The target is an L-asparaginase N-terminal domain-containing protein from Halothiobacillus.

Target sequence: MRPHRSLEVTSKFAIPTRLPVVVINTGGTLNKCYDPIAGQLIVSPDEAVISRLLESAAPNLDIHLMGLIHKDSLEMTDEDRKLIIAAIRTLPGLLQQAPIIVVHGTDTLHQTATMLDQANLDHVVVLTGAMRPAELEPRESALHMGLALGFLAADPPPGVYVAMHGRVAPYAFLRKNYDQGVFRPLPMTD

Starting minibinder sequence: MELDIDVEKRDRYARVTVTVTTDDGNVTTLTHISIGGPSEVTVIVVFFDDDGDIVVLQITVDLDQ

A model of the two together, with the target as the first chain:
């Protein structure tokens, strides 16, 4: 009888030990904090709020958080949106295919989503934000971040998506209703 | 153009802050935060130069030092 060496099951599981995720901060209400010198809410100049939201998810993630832009979305320009595209296109090494979360103010989020889609990026890109500052109401922001993370962890096809108010969809089908202050799915035609 | 690079790290957290000062004196500050305990990070710094062109810098930082 010849010796027989059975190979251990070596099928590769598709799930990496640590999922790389790029988070790009652009500002918006999620990132507002009280400035006692100015006496008002301002878009925070740093990433502390977003960093704190992500800490509880970090054990199984490789999070790369970029403080790229710190603006209310109404102050965003198309030149700012080109910076976001440039940042994604130049991601180094193992991040070249990484899923992306863009933290963005809600008022012009769709304009940024449209430009990202037109750039034909080979990434899953999820835009999210909040109607309330995370410093004052962290639950909205934590849920939206969790929606985005859960969606991209399922390895969806590359494309531009919005994660807001309990839903995740391609950007064209989940839009802000300005009267209600809520992102609503657009109805499918009959 | 002048660069200032600041690194703060603890446990699984690292923050790399890059301040770019252009020849015209325009200042851009960009921050990259790594959460997950990597030994090394390559940050990208994306900004407008004095001519209005987009510039990308890549900076590799050894986090185990």

All structures and effects on binding described here are computed estimates, and none has been tested by experiment.

Q: In the starting design, the first parent, binder strand residue V56 rests against T90 on a target helix. Does V56L disrupt the binder's association with the target?

A: Yes, association is predicted to be badly disrupted, and the parent stays. The variant cannot be placed reliably on the target, so no contacts explain why a slightly longer hydrophobic side chain does so poorly.

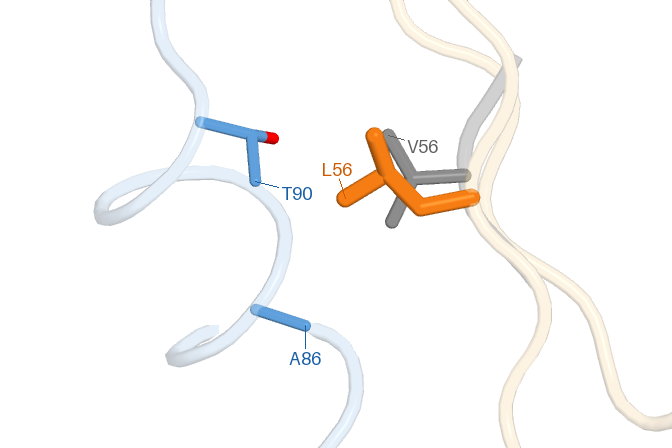
V56L near target A86 and T90, with the old side chain in gray, the new one in orange and target residues in blue. Throughout, dashed lines are the polar contacts of just the one model drawn; the text goes by what most predictions agree on, which may be fewer bonds.

Q: Binder loop residue P38 has no consistent contact with the target. Is the P38R variant expected to keep, gain or lose binding?

A: It is likely to gain binding, and it becomes the parent. R38 forms a salt bridge with target D62 and lies against H64. Its long, positively charged side chain probably helps by reaching an acidic group that proline cannot use.

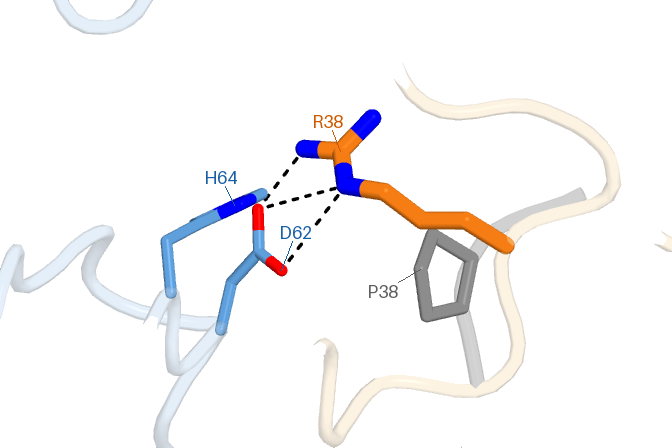
P38R with target D62 and H64.

Q: On the binder's strands, S34 grazes target I63 and H64, I44 contacts M66, A87 and P92, and T60 has no regular partner. Pick the right word for predicted binding with S34T, I44V and T60V: stronger or weaker?

A: Stronger, and all three substitutions pass into the new parent. T34 and V60 behave like their predecessors, while V44 keeps M66 and P92 but loses A87. Elsewhere, binder R12 gains a hydrogen bond to the target's L61 backbone, and binder H32 loses its hold on H64. These contacts do not clearly explain the gain, and no single substitution can take credit.

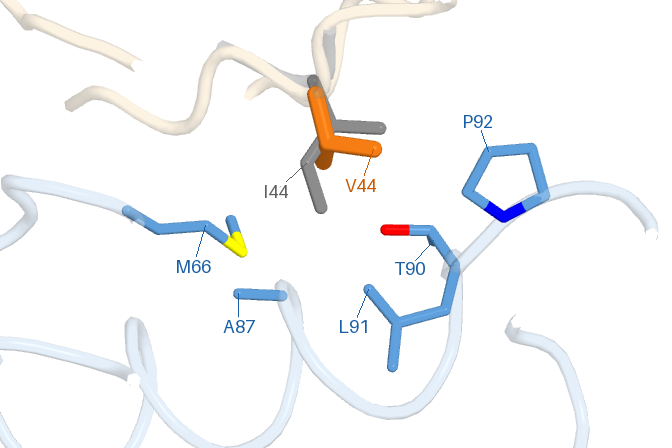
I44V with target M66, A87, T90, L91 and P92.

Q: Binder strand residue F48 lies against E79 and L83 on a target helix. If F48I were adopted, would it be worth keeping for binding purposes?

A: No, predicted binding declines, so F48 stays. I48 loses E79 and only brushes L83. The shorter, branched side chain probably cannot cover the helix surface as the broad ring does.

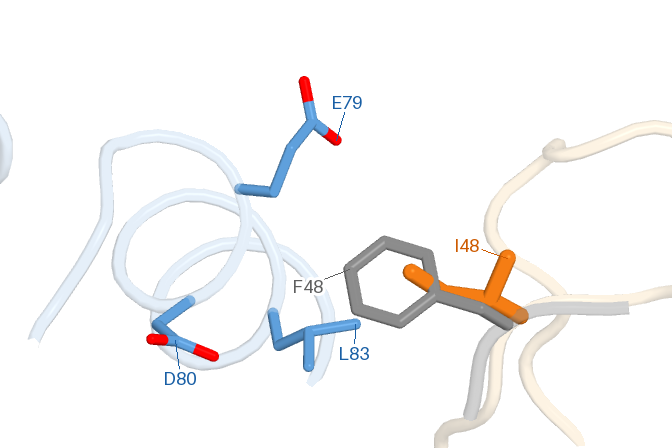
F48I with target E79, D80 and L83.

Q: Binder loop residue R12 sits against the like-charged target R18 and hydrogen-bonds to the backbone of A58 and L61. Binder L30 contacts target L68, and binder I33 meets target L65 through both backbone and side chain. Do R12A, L30F and I33A together make this a better binder?

A: No, the prediction is a much worse one, and the parent is retained. A12 has no lasting contact, and A33 keeps only its backbone hydrogen bond. F30 reaches target M66 as well as L68, and binder T31 and H32 gain hydrogen bonds, though V44 loses M66. Shortening two interface side chains plausibly outweighs the gains, but their effects cannot be separated.

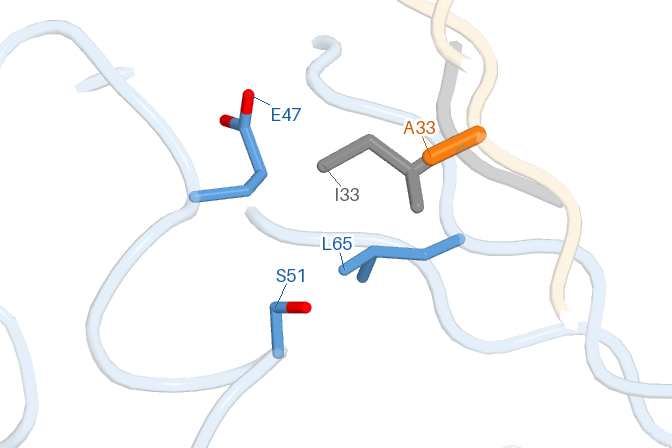
I33A with target E47, S51 and L65.

Q: Binder R12 reaches target R18, A58 and L61, while binder I33 pairs with and leans on target L65. Does combining R12G with I33V disrupt association?

A: Yes, severely in the prediction, so neither is kept. V33 preserves both kinds of contact with L65, and binder H32 regains its hydrogen bond to H64, but G12 loses all of arginine's contacts. That points toward position 12, although the smaller valine may contribute.

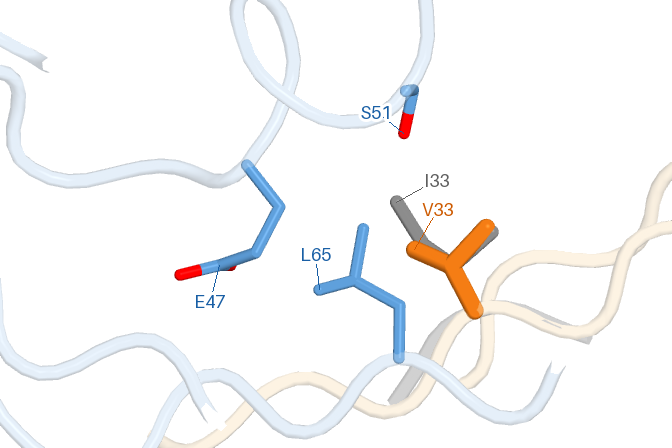
I33V with target E47, S51 and L65.

Q: Binder strand residue H32 only skims target H64, L65 and M66, while binder F48 covers E79 and L83. Is a variant with H32Q and F48L expected to keep, gain or lose binding?

A: It is likely to lose a great deal, and the parent stands. Q32 settles against M66, but L48 makes only glancing contact with L83. This echoes F48I and suggests that aliphatic side chains replace the ring poorly, though H32Q may share the blame.

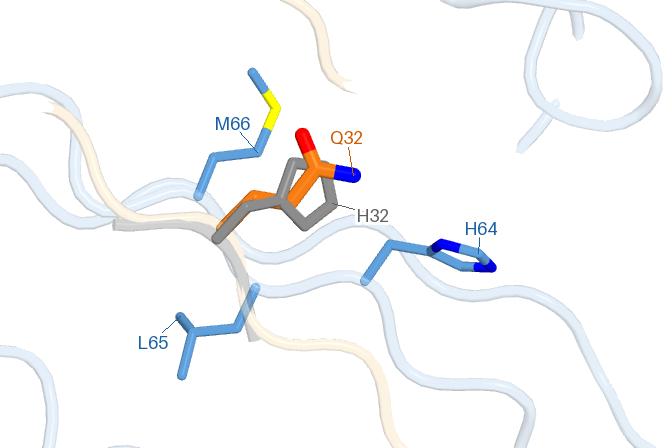
H32Q with target H64, L65 and M66.

Q: Binder V44 sits against target M66 and P92. Is predicted binding stronger or weaker with V44F?

A: Much weaker, so V44 remains. The model finds no dependable bound arrangement. Both isoleucine and valine fit here, so a reasonable inference is that the ring is too bulky for the space between the target's strand and the end of its helix.

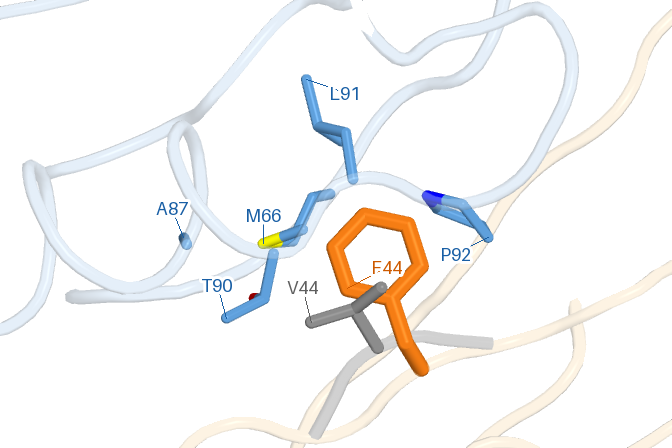
V44F with target M66, A87, T90, L91 and P92.

Q: The parent's R12 touches target R18 and the backbone of A58 and L61, and its I33 holds target L65. If R12S and I33V were adopted, would they be worth keeping for binding?

A: No, predicted binding declines, and both are dropped. S12 finds no stable partner, while V33 still holds L65. The loss is smaller than with R12G and I33V, so the residue at position 12 matters. Contacts do not distinguish serine from glycine, but glycine may loosen the loop more.

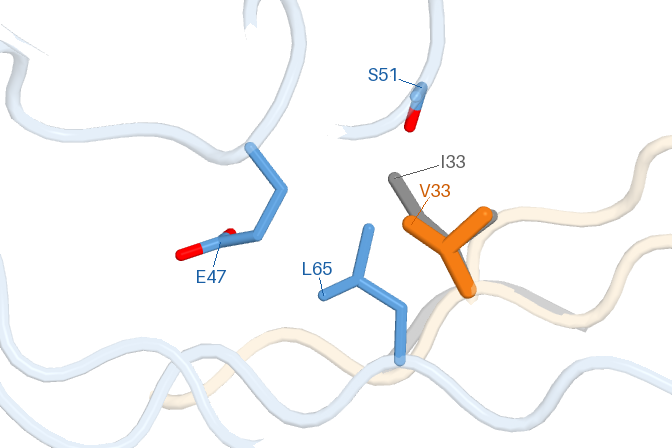
I33V with target E47, S51 and L65.

Q: Binder strand residue Q58 hydrogen-bonds to the backbone of target T90. Does Q58I make this a better binder?

A: No, it is predicted to be far worse, and Q58 is retained. I58 hardly reaches T90, and binder R12 loses its bond to L61. Backbone carbonyls near a helix end often lack partners, so glutamine's amide probably supplies a hydrogen bond that isoleucine cannot.

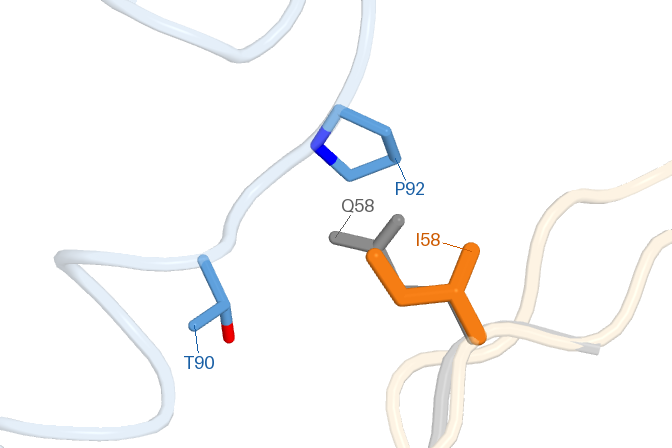
Q58I with target T90 and P92.

Q: Binder strand residue Y13 lightly touches target S51. Binder loop residue I35 makes a backbone hydrogen bond and side-chain contact with target I63. Do Y13T and I35H disrupt association?

A: Yes, the modelled disruption is large, and the parent is unchanged. T13 loses contact, and H35 still meets I63 but without the backbone bond. Binder R12 loses both backbone partners and R38 leaves H64, although V44 gains T90. A polar ring may suit the hydrophobic surface around I63 poorly, but Y13T could also matter.

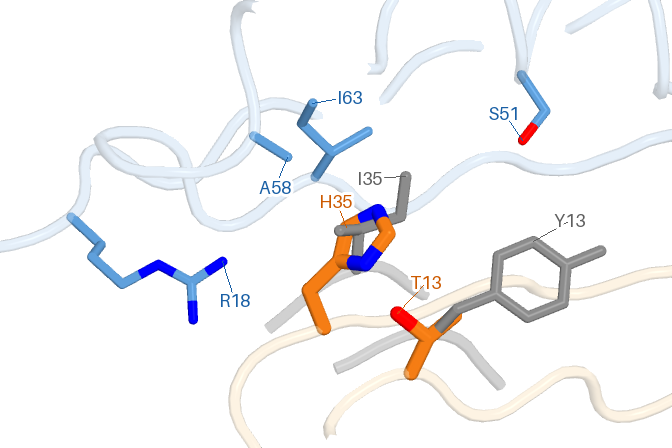
I35H and Y13T with target R18, S51, A58 and I63.

Q: Binder I33 pairs with and rests on target L65, while binder strand residue F47 just grazes L83. Is a variant with I33H and F47E expected to keep, gain or lose binding?

A: It is likely to lose heavily, and it is set aside. No trustworthy complex emerges, so there are no new contacts to read. Replacing two hydrophobic side chains with polar ones could harm the interface, the binder's own fold, or both.

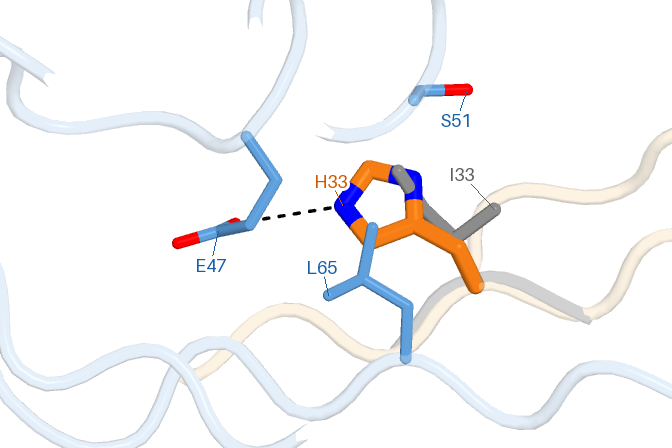
I33H with target E47, S51 and L65.

Q: Binder Y13 brushes target S51, L30 rests on target L68, and V56 rests on target T90. Is predicted binding stronger or weaker with Y13M, L30I and V56F?

A: Neither; it is about equal, and the parent stays. M13 skims S51 and E55, I30 only skims M66 through L68, and F56 keeps T90. Binder V44 trades M66 for T90, V46 gains A86, and R12 loses its bond to L61. Gains and losses may cancel. Since phenylalanine is tolerated at 56 here, size alone does not explain the V56L result.

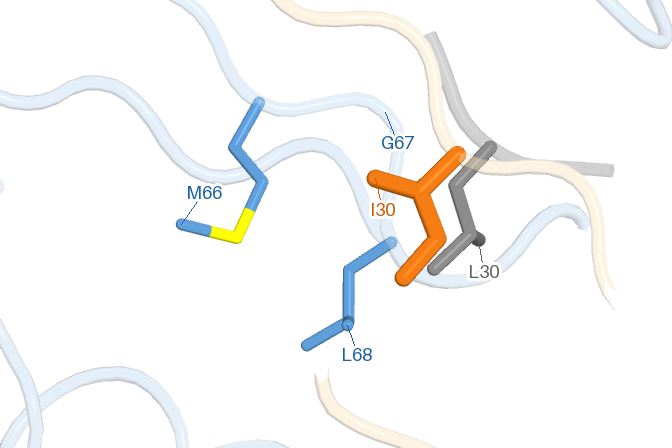
L30I with target M66, G67 and L68.

Q: Binder R12 contacts target R18, A58 and L61, I35 holds target I63, and Q58 bonds to the target's T90 backbone. If R12M, I35G and Q58W were adopted, would they be worth keeping for binding?

A: No, predicted binding falls sharply, and none is kept. M12 merely grazes P59. G35 leaves I63 for hydrogen bonds with target R18 and A58, and W58 trades its hydrogen bond for contact with P92. Binder R38 leaves H64 and nears the like-charged R18, while V46 and I54 both lose L83. The binder seems to shift as a whole, which cannot be pinned on one substitution.

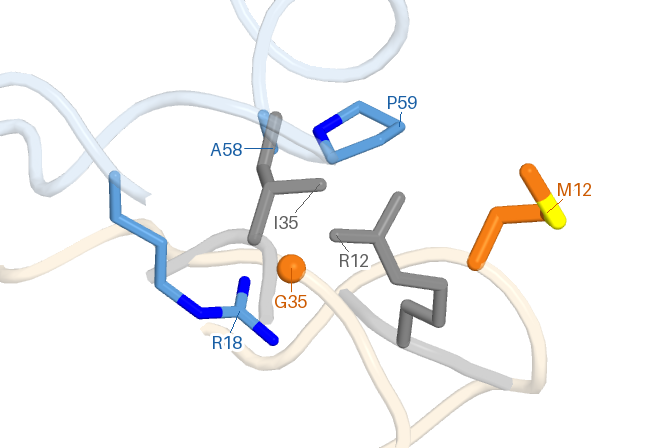
I35G and R12M with target R18, A58 and P59, the old binder overlaid on the new pose.

Q: On one binder strand, T42 lies against target P92 and F47 lightly touches L83. Do T42N and F47L make this a better binder?

A: No, the prediction is a worse one, and the parent is kept. N42 and L47 make the same contacts as before, so these do not explain the loss. Threonine and phenylalanine favor strands more than their replacements do, which may matter for the binder's sheet.

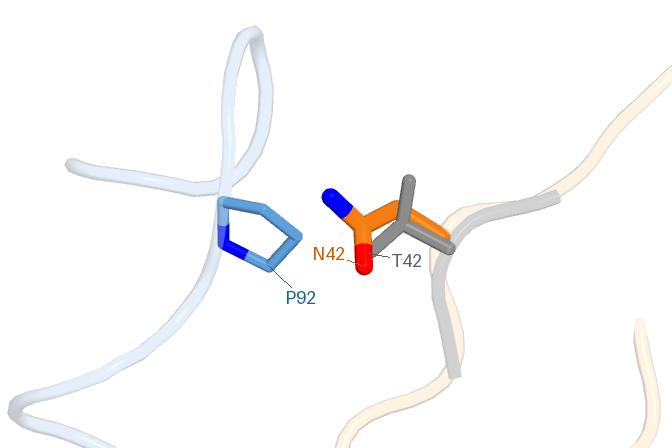
T42N with target P92.

Q: Binder I35 meets target I63 through backbone and side chain, and binder V56 rests on T90. Do I35L and V56F disrupt association?

A: No, association is predicted to be promoted, and both are carried forward. L35 gives up the backbone bond but reaches target helix residues L54 and A58 as well as I63, while F56 keeps T90. Binder H32 regains H64, V44 trades M66 for T90, and R12 loses its backbone hydrogen bonds. Leucine plausibly fills the hydrophobic patch better, though neither substitution is tested alone.

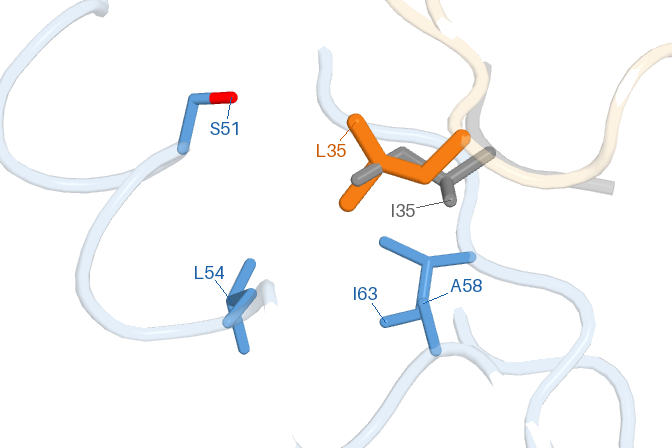
I35L with target S51, L54, A58 and I63.

This design is the best overall. It carries S34T, I35L, P38R, I44V, V56F and T60V, has a confidently modelled interface, and is predicted to bind far better than the starting design.

Final sequence: MELDIDVEKRDRYARVTVTVTTDDGNVTTLTHITLGGRSEVTVVVVFFDDDGDIVFLQIVVDLDQ

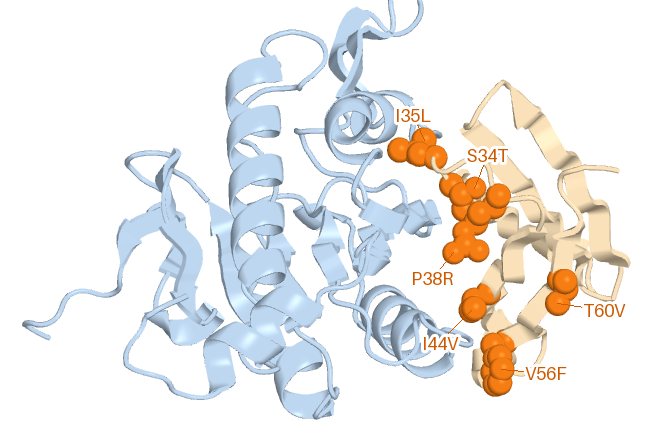
The final complex, with the target in pale blue, the binder in pale orange and side chains that differ from the start as orange spheres.

The predictions favor a binder that pairs a strand with the target's, through backbone bonds from binder T31 and I33 to target G67 and L65. Along that edge they favor hydrophobic side chains at binder positions 30, 33 and 35, with L35 spanning target L54, A58 and I63. Polar contacts complete it: binder H32 meets target H64, and R38 meets D62.

Against the target's helix from E79 to T90 and the nearby P92, they favor compact side chains at binder 42, 44 and 46, a ring at 48, isoleucine at 54, phenylalanine or valine at 56, and a hydrogen-bonding glutamine at 58.

They disfavor a bulky ring at binder 44, aliphatic replacements at 48, leucine at 56 and isoleucine at 58. With less certainty, because other substitutions accompany them, they also disfavor histidine or very small residues at 33 and 35, and replacing R12, even though it sits near the target's like-charged R18.